Reshaping a minibinder for an Alistipes DUF2693 protein

The binder covers a mostly helical surface of a DUF2693 domain-containing protein from Alistipes, where leucine, valine and alanine lie among polar and charged side chains. It has 68 residues and meets this surface with two helices.

Target sequence: MDNERLIRILTKKLRDKYNLTYWPLRLDVENAVNEALQQTDELDNLLIQLRTRAVRFSYRKQDGTFREAFGTLKPCLPEEYRAGSKSRSRSTNDCVHYFDLERNAWRCFCPENFITVHELP

Starting binder: MSPEERRKMRDLAFFKMLRRGAIEKKAETEKKFAKDPGNEKLREDIFIYKVLAFLFKRMIVRLEAELQ

Predicted structure:
């Protein structure tokens, strides 16, 4: 389904379900679709990079605060850090797992809370 | 608290519930998709739930800003 058709159909369904005004709602739906697409692309790129290098990225924790992380799933990590993970850059339970190089600990975040990958100079 | 502020607080709670529901439905659908990875309907549903989660987040953020 192309994005314009999805925006139109979803807006009409939500308008009818919640008795809302079409045009204000459509803008919110359009922005939400664009955010979902952008997050999908950036998250896929993050997952690819985590398998090959350390990545600086940000996400929102469940309590609403920001976390900027520097982490990886690269196979060349010291053996003691590798022992606890079989799925390195993929999440099978809706969490993205990574090794936090600044805290020397495994962490995870929910994909819907992902914000961005930071480019290195 | 004004009647309008009380209404916004109710709407805020409502959209938070809807966002939590969208995230839960996305996770449920992802589990089904893992067992049936060729199912394009499930893939489309996962994306729709992601869109809904973003939509409700936008409404939540706007209401929180209006209540400050």

All structures here are computed, and the binding outcomes are derived from them rather than measured. Each variant changes the baseline, the best design so far. Numbered positions always belong to the binder.

1. What follows from L to D at position 18, F to W at 54 and R to K at 58? The leucine touches target Y18, the phenylalanine covers target A32, E35, A36 and Q39, and the arginine pairs with target D28 and E35. Predicted binding is much weaker, with no reliable placement. Charge replacing a nonpolar contact, or the bulkier ring, may be responsible.

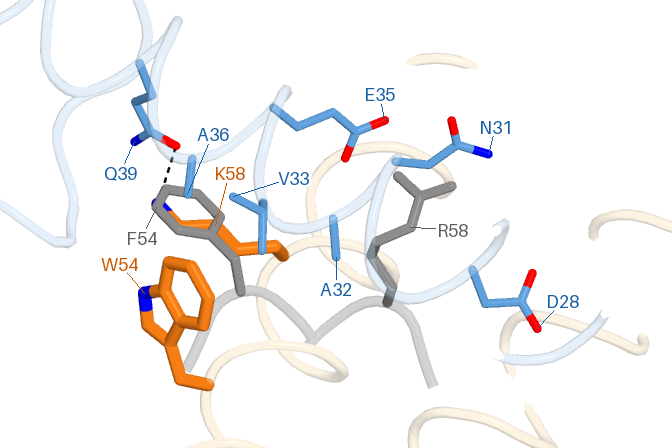
F to W at 54 and R to K at 58 near target D28, A32, E35 and A36, with old side chains gray, new ones orange and target residues blue. Each close-up shows one of several predicted models, with close polar atoms joined by dashes; the text counts only contacts that most of the models share.

2. How do I to R at position 23 and L to R at 55 fare? The old residues touch target E112 and target D28 and V29, respectively. The variant is predicted to bind far more weakly, and its pose is uncertain. Despite nearby acids, these sites may need nonpolar packing.

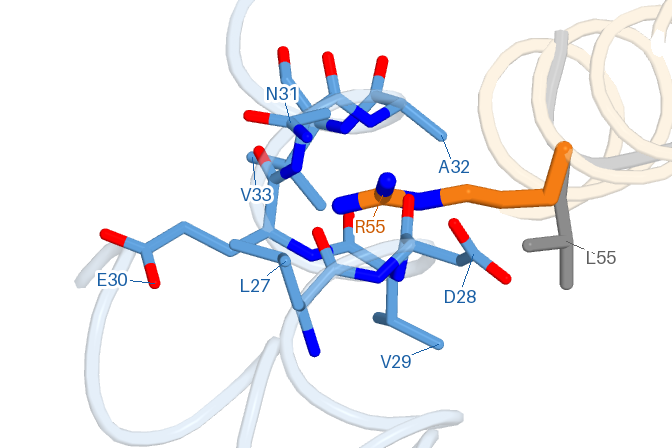
L to R at 55, overlaid on the earlier pose, near target D28 and V29.

3. What about E to Q at position 30, near the like-charged target D94, and V to Q at 51, against target A32 and V33? This is a much poorer predicted binder, without a dependable pose. An amide probably suits the valine's nonpolar surroundings badly.

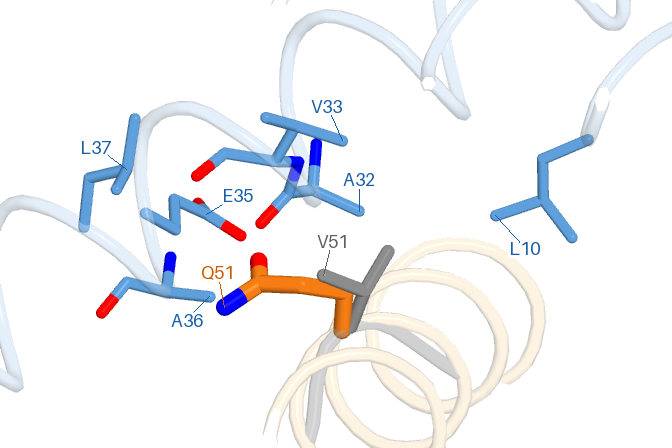
V to Q at 51, overlaid on the earlier pose, near target A32 and V33.

4. What comes of K to Q at position 26, K to L at 50 and F to N at 54? The first lysine has no steady partner, the second touches target A36 and hydrogen-bonds to target T40, and the ring covers target A32, E35, A36 and Q39. The variant is predicted to bind more tightly and becomes the baseline. The glutamine reaches target E112, the leucine meets target A36 and Q39, and the asparagine hydrogen-bonds to target Q39 and the A32 backbone. Leucine plausibly suits the alanine, but no change is tested alone.

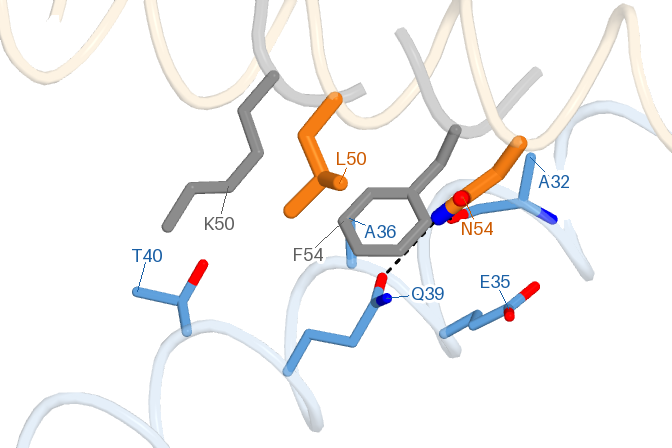
F to N at 54 and K to L at 50 beside target A32, A36, Q39 and T40.

5. What do F to R at position 47 and L to K at 55 do? The ring rests against target A36 and L37, the leucine against target L25, D28 and V29. Predicted binding is far weaker, and no trustworthy pose emerges. Both changes bring charge to largely nonpolar contacts, a likely cost.

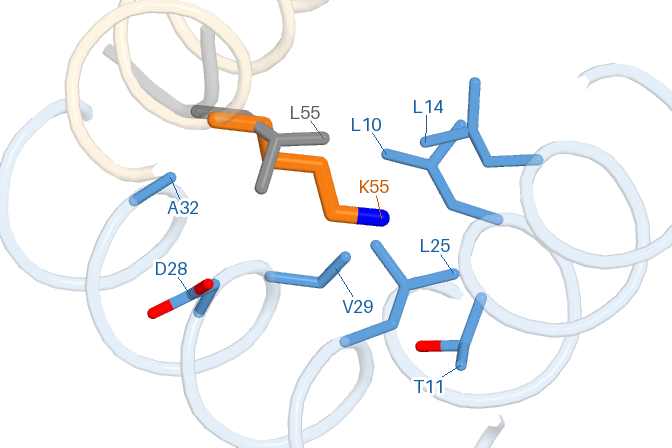
L to K at 55, overlaid on the earlier pose, near target L25, D28 and V29.

6. How do E to V at position 30, K to R at 31 and F to L at 47 compare? The old residues touch target P111, target D94, and target A36 and L37, respectively. The variant is predicted to bind worse. Yet the valine adds target L43 and E112, the arginine forms a salt bridge with target E112, and the leucine keeps the ring's partners. Positions 26 and 54 lose contacts, but the cause remains unclear.

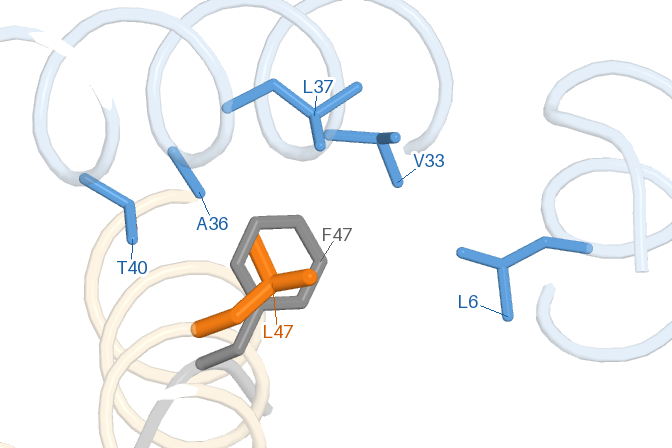
F to L at 47 beside target A36 and L37.

7. What happens with F to W at position 14, against target Y18, and R to N at 58, which pairs with target D28 and touches target N31? Predicted binding is about the same, so the baseline stays. The tryptophan only grazes target Y18, while the asparagine hydrogen-bonds to target E35 and binder K57 gains a salt bridge there. These may offset the lost pairing.

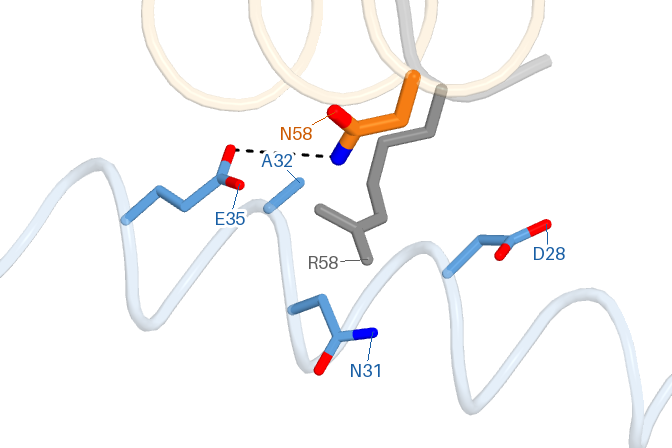
R to N at 58 near target D28, N31 and E35.

8. What results from F to H at position 14, F to I at 47 and F to R at 56? The outer two rings touch target Y18, and the middle one target A36 and L37. The variant is predicted to bind much worse and cannot be placed reliably. Losing so much nonpolar surface together may explain it.

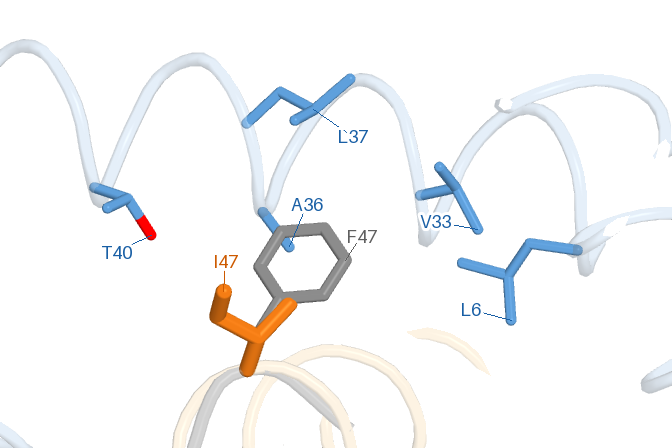
F to I at 47, overlaid on the earlier pose, near target A36 and L37.

9. And F to Y at position 47, against target A36 and L37, with R to E at 58, paired with target D28? A far poorer predicted binder results, its pose unresolved. The hydroxyl may lack a partner, and glutamate would probably repel the target's acids.

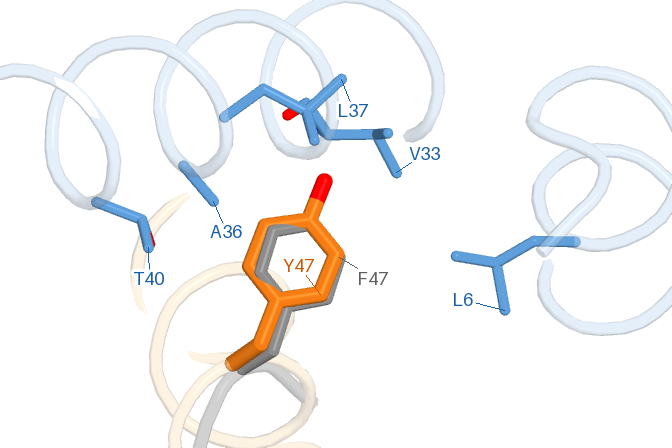
F to Y at 47, overlaid on the earlier pose, near target A36 and L37.

10. What is the effect of F to R at position 14, against target Y18, and A to G at 27, against target E112? Predicted binding is stronger, and both changes are carried forward. Each new residue only brushes its old partner, and binder R19 nears the like-charged target R60, so the contacts do not explain the gain.

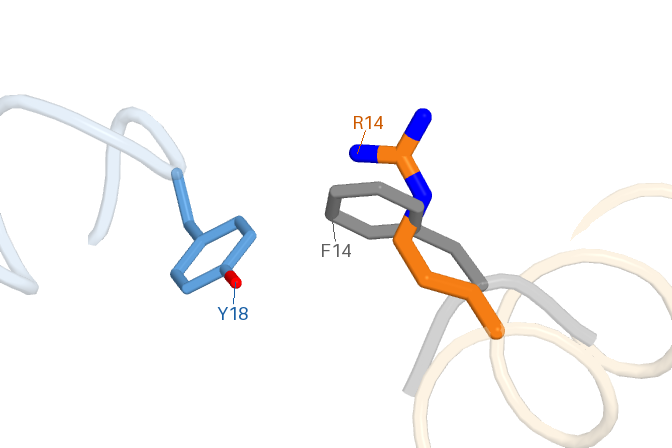
F to R at 14 beside target Y18.

11. What follows from D to A at position 11, which has no steady partner, and N to F at 54, hydrogen-bonded to target Q39 and the A32 backbone? This better predicted binder becomes the baseline. The alanine stays clear of the target, the restored ring covers target A32, E35, A36 and Q39, and binder R58 regains its salt bridge with target E35. Broader packing may help, although alanine could also steady the binder's helix.

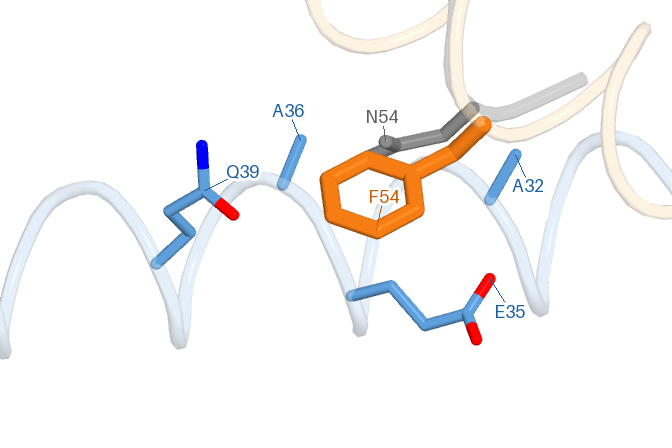
N to F at 54 beside target A32, E35, A36 and Q39.

12. How do L to E at position 52, against target L10, and F to Y at 54, over target A32, E35, A36 and Q39, turn out? The variant is predicted to bind much more weakly. The glutamate pairs with target K17 and hydrogen-bonds to target Y18, and the tyrosine adds a hydrogen bond to target Q39. These bonds may not repay placing a charge beside target L14.

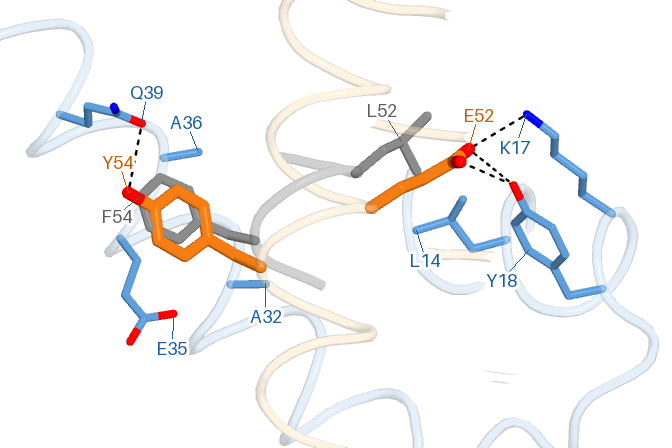
F to Y at 54 and L to E at 52 near target L14, K17, Y18 and Q39.

13. What about L to W at position 18, G to N at 27 and V to T at 51? The leucine touches target Y18, the glycine skims target E112, and the valine meets target A32 and V33. Predicted binding is far weaker, with the placement in doubt. Threonine matches valine's shape, but its polarity may hurt, as may the added bulk elsewhere.

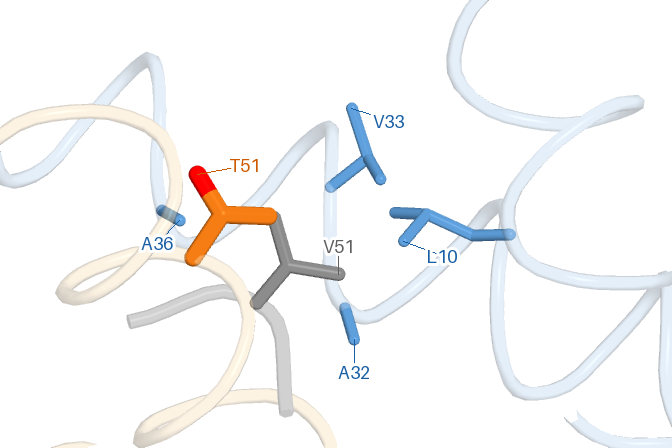
V to T at 51 near target A32 and V33.

14. What comes of F to Y at position 47, L to M at 52 and F to L at 54? These touch target L6, A36 and L37, target L10, and the target patch around A32, respectively. The variant is predicted to bind far worse and lacks a credible pose. Even conservative changes may spoil the fit when combined.

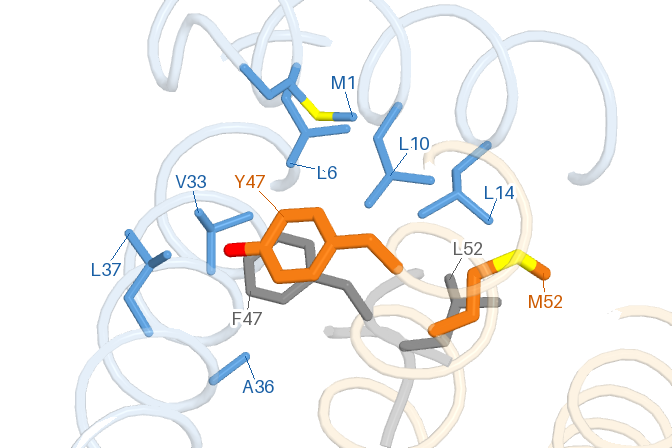
F to Y at 47 and L to M at 52 near target L6, L10 and L37.

15. What do E to D at position 30, A to K at 34 and R to V at 62 do? The glutamate touches target P111, the alanine grazes target N93, and the arginine pairs with target D28. This is a much poorer predicted binder. Aspartate and valine find no steady partners, lysine only skims target N93 and D94, and binder L18 leaves target Y18. The lost contacts, including the salt bridge, probably matter.

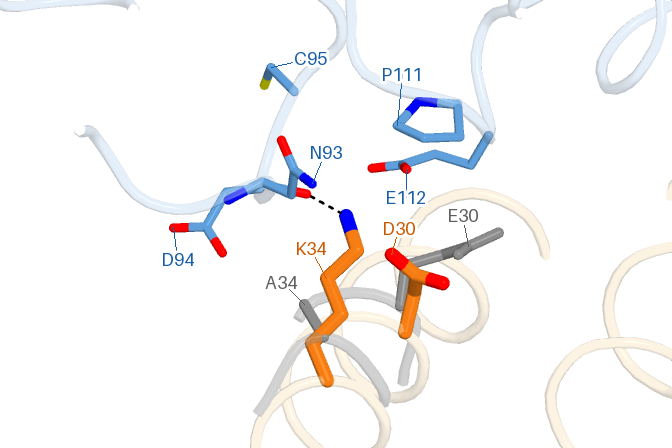
A to K at 34 and E to D at 30 near target N93, D94 and P111.

16. How do E to L at position 30, A to R at 34 and F to I at 47 fare? The old residues meet target P111, target N93 (lightly), and target L6, A36 and L37. Predicted binding is much weaker. Leucine keeps target P111 and arginine hydrogen-bonds to the target C95 backbone, but isoleucine reaches only target L37, a plausible cause.

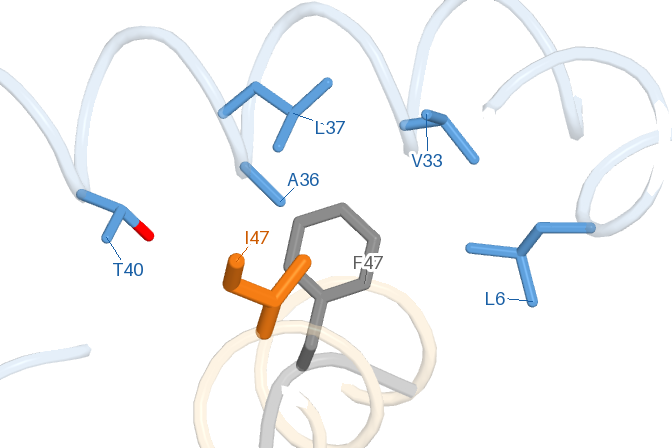
F to I at 47 near target L6, A36 and L37.

17. What happens with F to W at position 47, against target L6, A36 and L37, and F to Q at 54, over the target patch around A32? The variant is predicted to bind far more weakly, with no convincing placement. Tryptophan may be too large, and glutamine may pack less well than the ring.

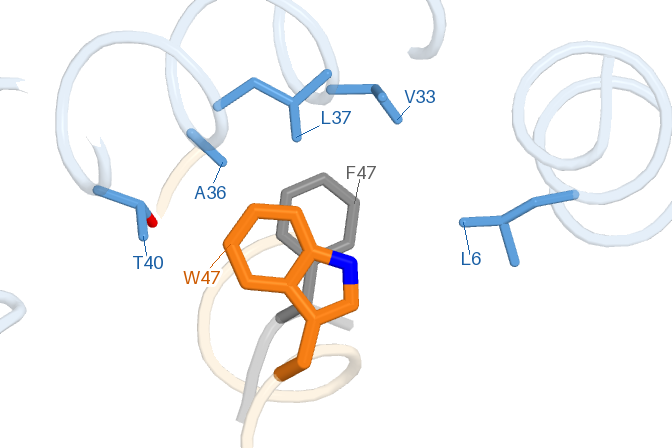
F to W at 47 near target L6, A36 and L37.

The best design is variant 11, a far better predicted binder than the start, with a confidently modelled interface. It carries A at position 11, R at 14, Q at 26, G at 27 and L at 50.

Final binder: MSPEERRKMRALARFKMLRRGAIEKQGETEKKFAKDPGNEKLREDIFIYLVLAFLFKRMIVRLEAELQ

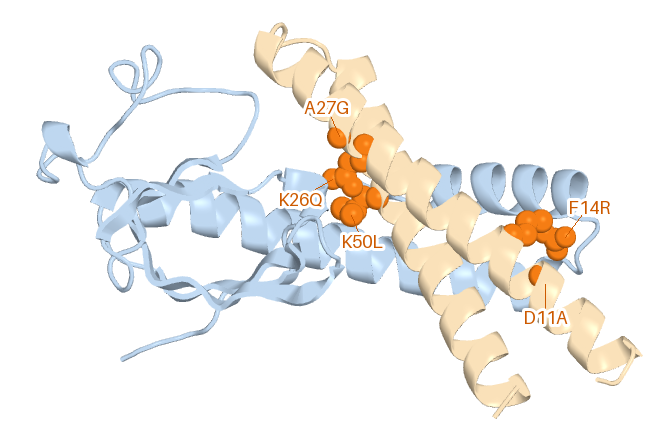
The final complex, target pale blue and binder pale orange, with side chains that differ from the start as orange spheres.

Because changes come in groups, preferences at single positions are inferences. The predictions favor a nonpolar face on the binder's second helix: F47 against target L6, A36 and L37, V51 against target A32 and V33, L52 against target L10, and L55 against target D28 and V29. Binder L50 and F54 extend this face over target A36 and Q39, though asparagine is tolerated at 54. Binder R58 and R62 complement the acidic edge at target D28 and E35, with asparagine also tolerated at 58. On the first helix, binder L18 meets target Y18, while binder I23, Q26 and E30 cover target P111 and E112.

The predictions argue against replacing the phenylalanine at 47, putting polar or charged groups at 51, 52 or 55, placing an acid at 58, or giving up nonpolar packing merely to add a hydrogen bond or salt bridge.